# Recognizing a mixed polar and nonpolar surface on a polyketide cyclase

A surface that sets hydrocarbon beside carboxylates makes conflicting demands on a binder. Covering the nonpolar groups releases water favorably, but covering a charge is costly unless it receives a new partner. The site considered here, on a polyketide cyclase from Bacteroidota, poses this problem to a helical minibinder of 85 residues.

Target sequence: MSSLKEKIDTLNSMIQQGAVLDAFEKFYAENVTMQENEDAPTVGKANNRVNEEAFVGGIVEFRKADIKNVIVSDNLTVVEWDFDFTHKDWGVRNYTQIAIQRWNDEGLIVNEKFYYNH

Starting binder sequence: MKEKALKELKKALKKYRKNGIDASVELFKAFIEYVKALGLKKNPTTYVYKMVFETIFESDNPEEYLKEAQKRREEFLEKFIKENE

The two are predicted to dock like this:
Amino acid sequence: MSSLKEKIDTLNSMIQQGAVLDAFEKFYAENVTMQENEDAPTVGKANNRVNEEAFVGGIVEFRKADIKNVIVSDNLTVVEWDFDFTHKDWGVRNYTQIAIQRWNDEGLIVNEKFYYNH
Amino acid sequence: MKEKALKELKKALKKYRKNGIDASVELFKAFIEYVKALGLKKNPTTYVYKMVFETIFESDNPEEYLKEAQKRREEFLEKFIKENE
């Protein structure tokens, strides 16, 4: 099985290409929880798929997804992103995001938290 | 060159038909290169987002979701190629 470093590198590469829904299907567990800042988490893959589809559907232009840092420790990955895009509902978003993933023993993400301010 | 990028996209599409999501990264890279070769106005990744959104299929069954998405992406790309030849 590929290492966690290899998995997160593949996930990040897919995100950079705009393949966010494919990355979501490939690497996220059916019971995944995903959380934006300190908002209530969204529980389950089906519920989170709705959010991912809404993100994708609102992209007017995607300009940048740069990786600044990747940290891997045991079952945890942390990725520092610089994003630049325009979304139909949110407008221009040019910001730094910290994404923290917790992986299970099967190599799937069971929890992801995003921290950002835009 | 458009001609080389189109040839590579068609090659990647054949692999995608056979292998599905396991070949999606190669397909998306080839699509990006074709978009670049066409000289379209927006950042090439934007066109990937358009393709992904237009091929969304809702299902509670992950296997069914992926299979239908694959079929719809093949159709999208065949149409995209025809419209830009």
């Amino acid at each position: 099985m590929s290492s966690l470093k290899e998995k997160i590198d593949t996930l990040n590469s897919m995100i950079q290409q705009g393949a966010v829904l494919d990355a979501f299907e490939k690497f996220y567990a059916e019971n995944v929880t995903m959380q934006e800042n300190e908002d209530a988490p969204t529980v389950g893959k089906a519920n989170n798929r709705v959010n991912e589809e809404a993100f994708v559907g609102g992209i007017v232009e995607f300009r940048k997804a740069d990786i600044k840092n990747v940290i891997v420790s045991d079952n945890l990955t942390v990725v520092e992103w610089d994003f630049d895009f325009t979304h139909k509902d949110w407008g221009v978003r040019n910001y730094t995001q910290i994404a923290i993933q917790r992986w299970n023993d099967e190599g799937l993400i069971v929890n992801e938290k995003f921290y950002y301010n835009h | 060159m458009k001609e080389k990028a189109l040839k590579e996209l068609k090659k990647a599409l054949k692999k995608y038909r056979k292998n599905g999501i396991d070949a999606s990264v190669e397909l998306f890279k080839a699509f990006i290169e074709y978009v670049k070769a066409l000289g379209l106005k927006k950042n090439p990744t934007t066109y990937v987002y358009k393709m992904v959104f237009e091929t969304i299929f809702e299902s509670d069954n992950p296997e069914e979701y992926l299979k239908e998405a694959q079929k719809r992406r093949e159709e999208f790309l065949e149409k995209f190629i025809k419209e830009n030849e």

Every verdict on binding, like every structure described, comes from computation and not from measurement.

In the starting model, binder helix 2 lies along the target's Met14, Gln17, Ala19 and Asp22. Helix 3 covers a largely nonpolar patch that includes the target's Val20, Leu21, Val56 and Phe62, while helix 4 meets the acidic residues nearby. All substitutions are in the binder, and each round starts from the best design so far.

## Round 1

Val25 to Lys, Tyr49 to Phe and Arg73 to Phe are made together. Val25 rests on target Met14, Tyr49 nestles among target Gly18, Val20, Phe55, Val56, Ile59 and Phe62, and Arg73 forms a salt bridge with target Asp22.

Predicted affinity for the target worsens greatly, and no reliable bound arrangement emerges. Losing the salt bridge and placing a charge against methionine are both plausible costs, though neither can be separated from the loss of the tyrosine hydroxyl.

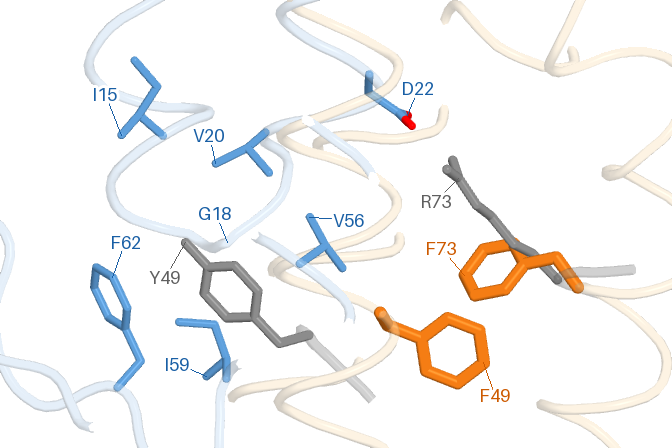
Tyr49 to Phe and Arg73 to Phe are overlaid on the earlier pose near target Val20, Asp22 and Phe62, with old side chains gray, new ones orange and target residues blue. Only one of the repeated predictions is pictured each time, with dashes for its possible hydrogen bonds; the text counts only contacts that most of the models share.

## Round 2

The substitutions are Phe53 to Ala and Phe57 to Val. Phe53 lies against target Val56 and Gly57, while Phe57 has no lasting target contact.

The expectation is that this pair strengthens binding, and both are carried forward. Ala53 still meets target Val56, Val57 grazes target Glu53, and binder Phe28 gains contact with target Gly18. Shedding bulk may let the binder settle more comfortably.

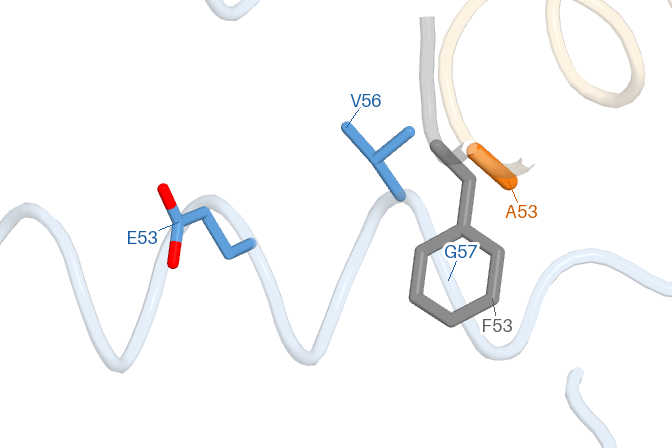
Phe53 to Ala is shown beside target Glu53, Val56 and Gly57.

## Round 3

Ile21 to Asn accompanies Arg73 to Asn. Both original residues engage target Asp22, the first by packing and the second by charge pairing.

Under these substitutions, predicted binding is far worse, and the binder cannot be placed with confidence. A short, neutral amide probably cannot replace arginine's reach and charge, although losing the isoleucine may also matter.

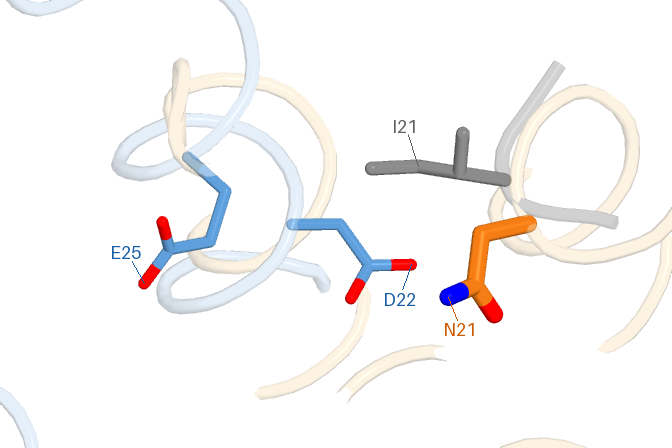
Ile21 to Asn is overlaid on the earlier pose near target Asp22 and Glu25.

## Round 4

Phe28 to Trp is paired with Asn43 to Gln. Phe28 covers target Gln17, Gly18 and Ala19, and Asn43, in a loop, touches target Phe62.

Modelled affinity falls sharply. Trp28 keeps target Gln17 and Ala19 and forms a hydrogen bond to target Asp22, while Gln43 only brushes target Glu61, Phe62 and Arg63. The larger side chains may disturb the fit by more than the added bond repays.

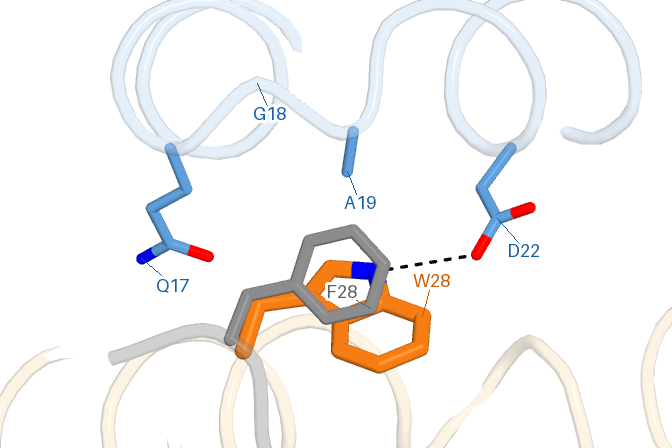
Phe28 to Trp is shown with target Gln17, Gly18, Ala19 and Asp22.

## Round 5

Phe28 to Val and Lys29 to Ser alter neighbors on helix 2. Both original residues contact target Gln17, with Phe28 extending over Gly18 and Ala19.

The pair is expected to weaken binding severely, and the model finds no dependable pose. Shortening both side chains at once may leave this stretch of the target poorly covered, with nothing to compensate.

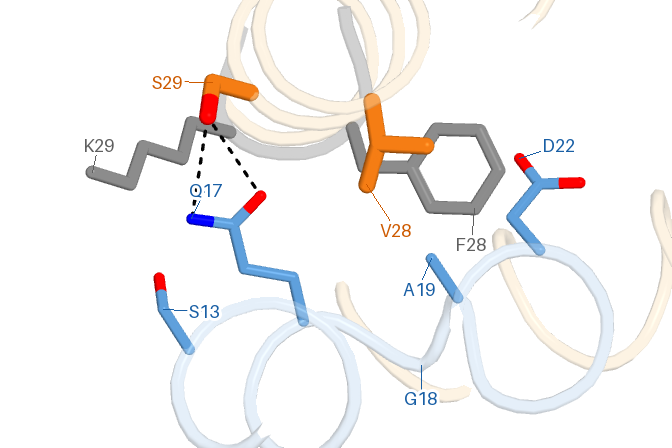
Phe28 to Val and Lys29 to Ser are shown near target Gln17, Gly18 and Ala19.

## Round 6

Asn43 to Val comes with Val48 to His. Asn43 meets target Phe62, and Val48 sits against target Gly18.

With these changes, computed binding is much worse, and the bound geometry is uncertain. Glycine allows a close approach that may not accommodate a larger, polar imidazole, and a branched valine could also distort the binder's loop.

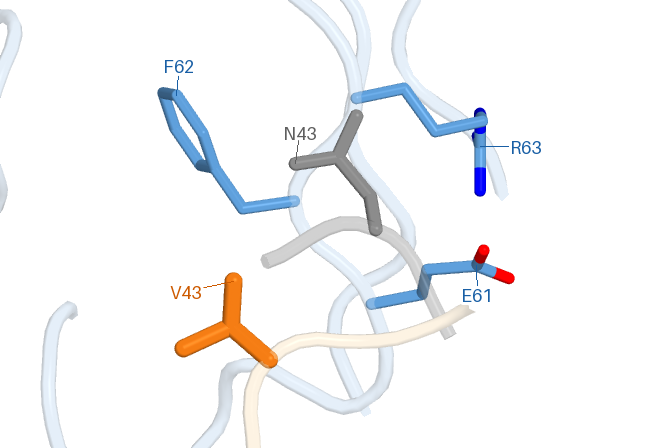
Asn43 to Val is overlaid on the earlier pose near target Glu61, Phe62 and Arg63.

## Round 7

Thr45 to Ser joins Arg73 to Phe. Thr45 leans on target Phe62, while Arg73 pairs with target Asp22.

Predicted affinity drops steeply, with no convincing complex. Serine gives up a methyl group, but the repeated losses when Arg73 is replaced suggest that the salt bridge matters, even though it is not tested alone.

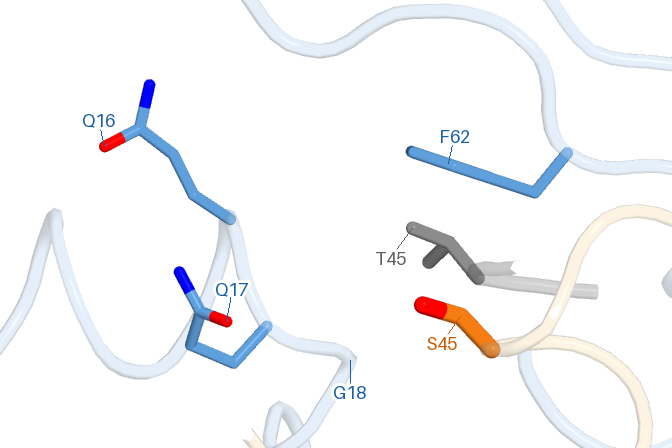
Thr45 to Ser is overlaid on the earlier pose near target Gln17, Gly18 and Phe62.

## Round 8

This round combines Leu13 to Phe, Phe28 to Ala and Val52 to Tyr. Leu13, in helix 1, has no persistent target contact. Phe28 spans target Gln17 to Ala19, and Val52 touches target Leu21 and Val56.

The prediction is that the combination greatly weakens binding. No trustworthy pose remains, so contacts cannot identify the cause. Phe13 might disrupt the binder's own packing, or Ala28 might leave a gap.

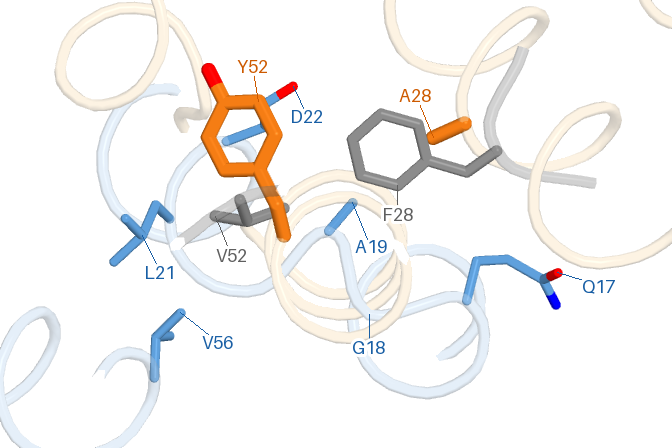
Val52 to Tyr and Phe28 to Ala are overlaid on the earlier pose near target Gln17, Leu21 and Asp22.

## Round 9

Ser24 to Asp is made with Phe28 to Tyr. Ser24 forms a hydrogen bond to target Asp22, and Phe28 lies over target Gln17 to Ala19.

Under this pair, modelled binding is far worse, and the binder's position is unresolved. Replacing a hydrogen bond donor with a carboxylate probably repels target Asp22, while the effect of the new tyrosine hydroxyl is unknown.

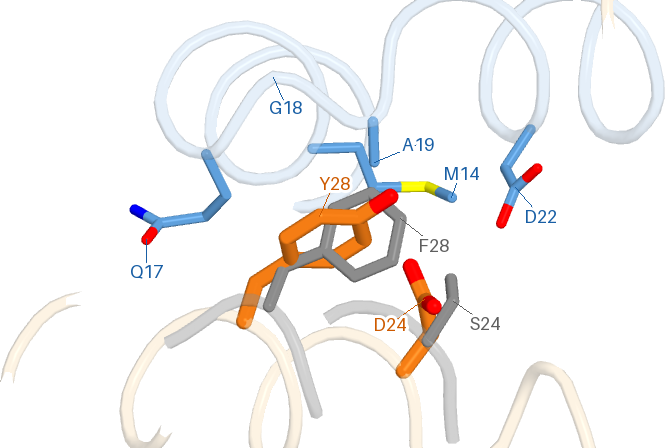
Phe28 to Tyr and Ser24 to Asp are overlaid on the earlier pose near target Gln17, Ala19 and Asp22.

## Round 10

The substitutions are Lys29 to Asp and Tyr65 to Met. Lys29 rests against target Gln17, and Tyr65 shares a hydrogen bond with target Glu53.

Predicted affinity improves, and both substitutions enter the best design so far. Asp29 forms a hydrogen bond to target Gln17, Met65 lies against target Arg49, and binder Phe28 trades target Gly18 for Asp22. Either the new bond or methionine's flexible fit could account for the gain.

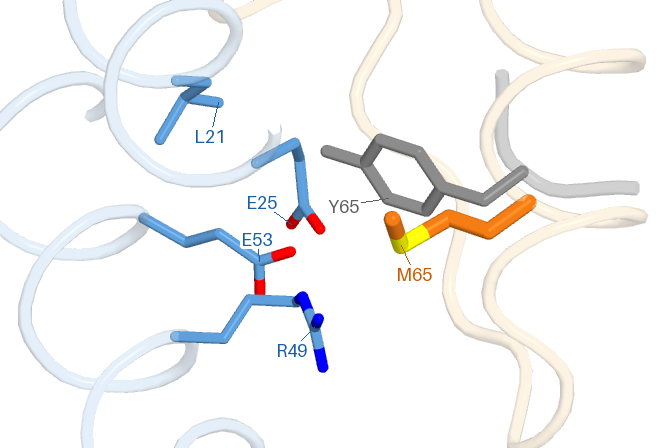
Tyr65 to Met is shown among target Leu21, Glu25, Arg49 and Glu53.

## Round 11

Thr46 to Leu, Ile56 to Val and Val57 to Tyr come together. Thr46 makes a hydrogen bond to the backbone of target Phe62, Ile56 contacts target Leu21 and Glu53, and Val57 just reaches that glutamate.

These changes are expected to weaken binding greatly, and they yield no well-defined complex. Leucine's side chain cannot make threonine's hydrogen bond, and the shorter valine may cover target Leu21 less well.

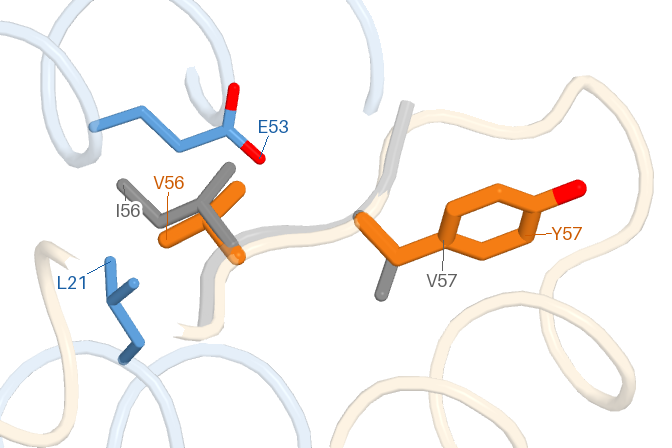
Ile56 to Val and Val57 to Tyr are overlaid on the earlier pose near target Leu21 and Glu53.

## Round 12

Ile32 to Arg is paired with Ile56 to Thr. Ile32 touches target Gln17, while Ile56 lies across target Leu21 and Glu53.

With this pair, predicted binding is much worse. Arg32 still reaches target Gln17, but Thr56 retains only Glu53. Binder Asp29 also loses its bond to target Gln17, and Ala53 parts from target Val56. Uncovering nonpolar surface is a likely cost, perhaps compounded by the arginine.

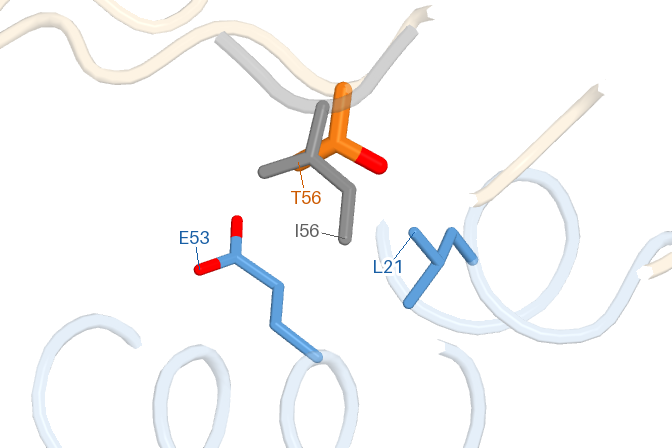
Ile56 to Thr is shown beside target Leu21 and Glu53.

## Round 13

This round makes Phe28 to Asn, Asp29 to Lys and Val52 to Tyr. Phe28 contacts target Gln17, Ala19 and Asp22, Asp29 bonds to target Gln17, and Val52 meets target Leu21 and Val56.

Computed affinity improves greatly, and all three are carried forward. Tyr52 spreads over target Ala19, Leu21 and Asp22 and forms a hydrogen bond to that aspartate. Asn28 rests on target Gln17, Lys29 only skims it, and binder Asn43 regains target Phe62.

Tyrosine plausibly suits this boundary by offering a ring to the hydrocarbon and a hydroxyl to the acid, while the smaller Asn28 may make room. The same tyrosine appears in the poorly ranked variant of round 8, so its value seems to depend on the accompanying residues.

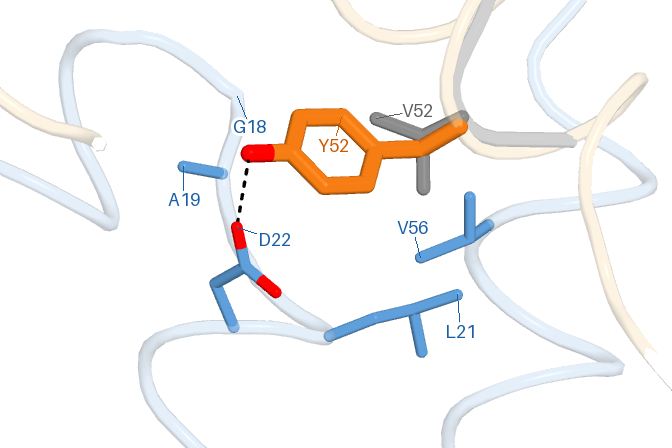
Val52 to Tyr is shown with target Ala19, Leu21, Asp22 and Val56.

## Round 14

Lys42 to Arg, Tyr52 to Met and Ala53 to Tyr are combined. Lys42 lightly touches target Val60, Tyr52 covers target Ala19 and Leu21 while bonding to Asp22, and Ala53 meets target Val56.

The expectation is that binding weakens severely. The binder adopts a different pose, with Met52 on target Ile100, Tyr53 grazing target Glu80, and Arg42 lacking a steady partner. Removing the hydroxyl at position 52 while restoring bulk at 53 may disfavor the previous arrangement.

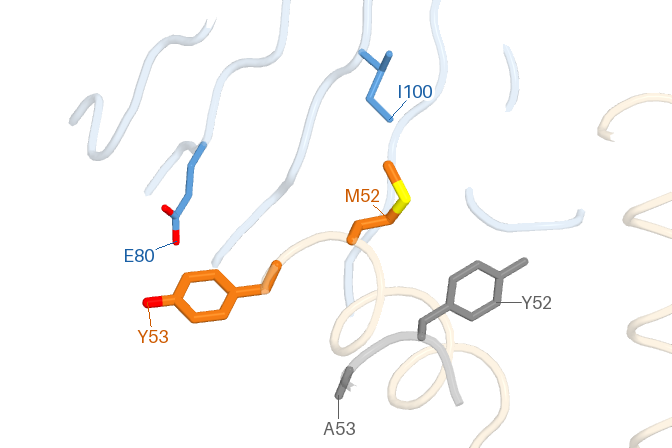
Tyr52 to Met and Ala53 to Tyr are shown near target Glu80 and Ile100, with the old binder overlaid on the new pose.

## Round 15

Ile32 to Val accompanies Ile56 to Tyr. Ile32 contacts target Gln17, and Ile56 contacts target Leu21 and Glu53.

Under these substitutions, predicted binding is essentially unaffected, and neither is kept. Tyr56 preserves both contacts, suggesting that a ring can serve here too, while Val32 loses steady contact. Gains and losses elsewhere may cancel: binder Asn28, for example, acquires a hydrogen bond to the target's Gln17 backbone as Asn43 loses one to the target's Arg63 backbone.

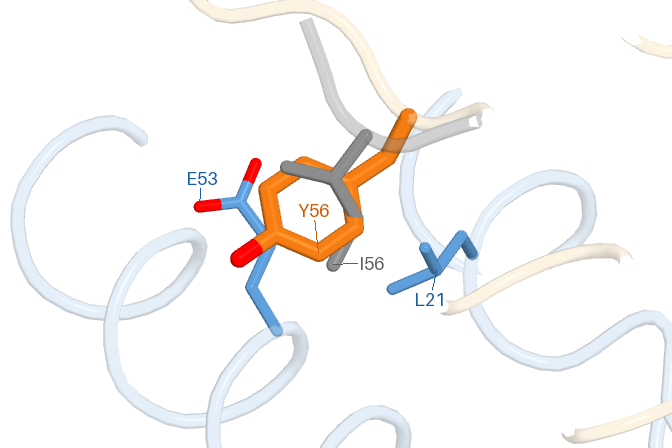
Ile56 to Tyr is shown beside target Leu21 and Glu53.

## Round 16

Ser24 to Leu and Tyr52 to Met replace residues that both touch target Asp22 and form hydrogen bonds to it.

Modelled affinity worsens greatly. Leu24 lies against target Ala19 and Asp22, and Met52 against target Gly18 and Ala19. Binder Ile21 and Tyr49 gain contacts, but Ile32 and Asn43 lose theirs. The likely penalty is covering a carboxylate while withdrawing its hydroxyl partners.

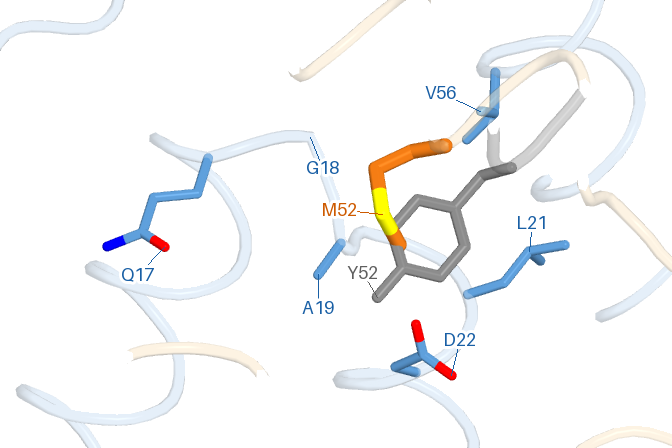
Tyr52 to Met is shown with target Gly18, Ala19, Leu21 and Asp22.

## The resulting design and what the site favors

The best design overall comes from round 13, with a confidently modelled interface and far better predicted binding than the start. It carries Phe28 to Asn, Val52 to Tyr, Phe53 to Ala, Phe57 to Val and Tyr65 to Met, with position 29 back at lysine.

Final binder sequence: MKEKALKELKKALKKYRKNGIDASVELNKAFIEYVKALGLKKNPTTYVYKMYAETIVESDNPEEMLKEAQKRREEFLEKFIKENE

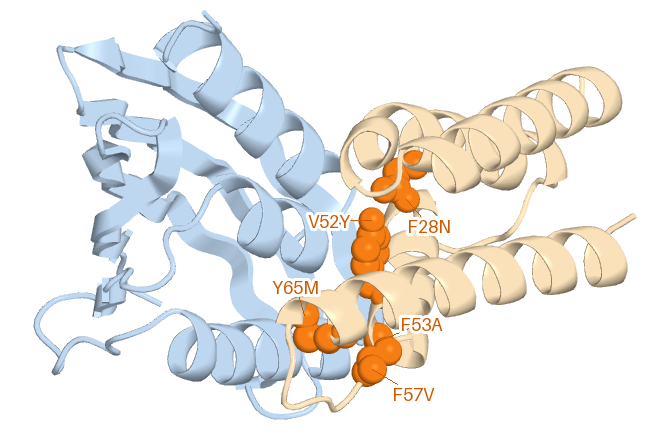
The whole final complex shows the target in pale blue and the binder in pale orange, with side chains that differ from the start as orange spheres.

Since every round changes several residues, preferences at single positions remain inferences. The predictions favor surrounding target Asp22 with polar partners: hydroxyls from binder Ser24 and Tyr52, and a positive charge from Arg73. On the nonpolar patch, the favored designs keep the binder's aromatic Tyr49, a compact Val48 against target Gly18, and the small polar Asn43, Thr45 and Thr46 around target Phe62 and its adjoining backbone.

The predictions also favor a side chain at binder position 56 large enough to cover target Leu21, such as isoleucine or tyrosine, a small one at 53, and asparagine at 28 alongside Tyr52. Methionine is accommodated at 65, as is either lysine or aspartate at 29. They disfavor combinations that remove Arg73, put an acid or a hydrocarbon in place of the hydroxyls facing target Asp22, shrink binder position 56, or return a bulky ring to position 53.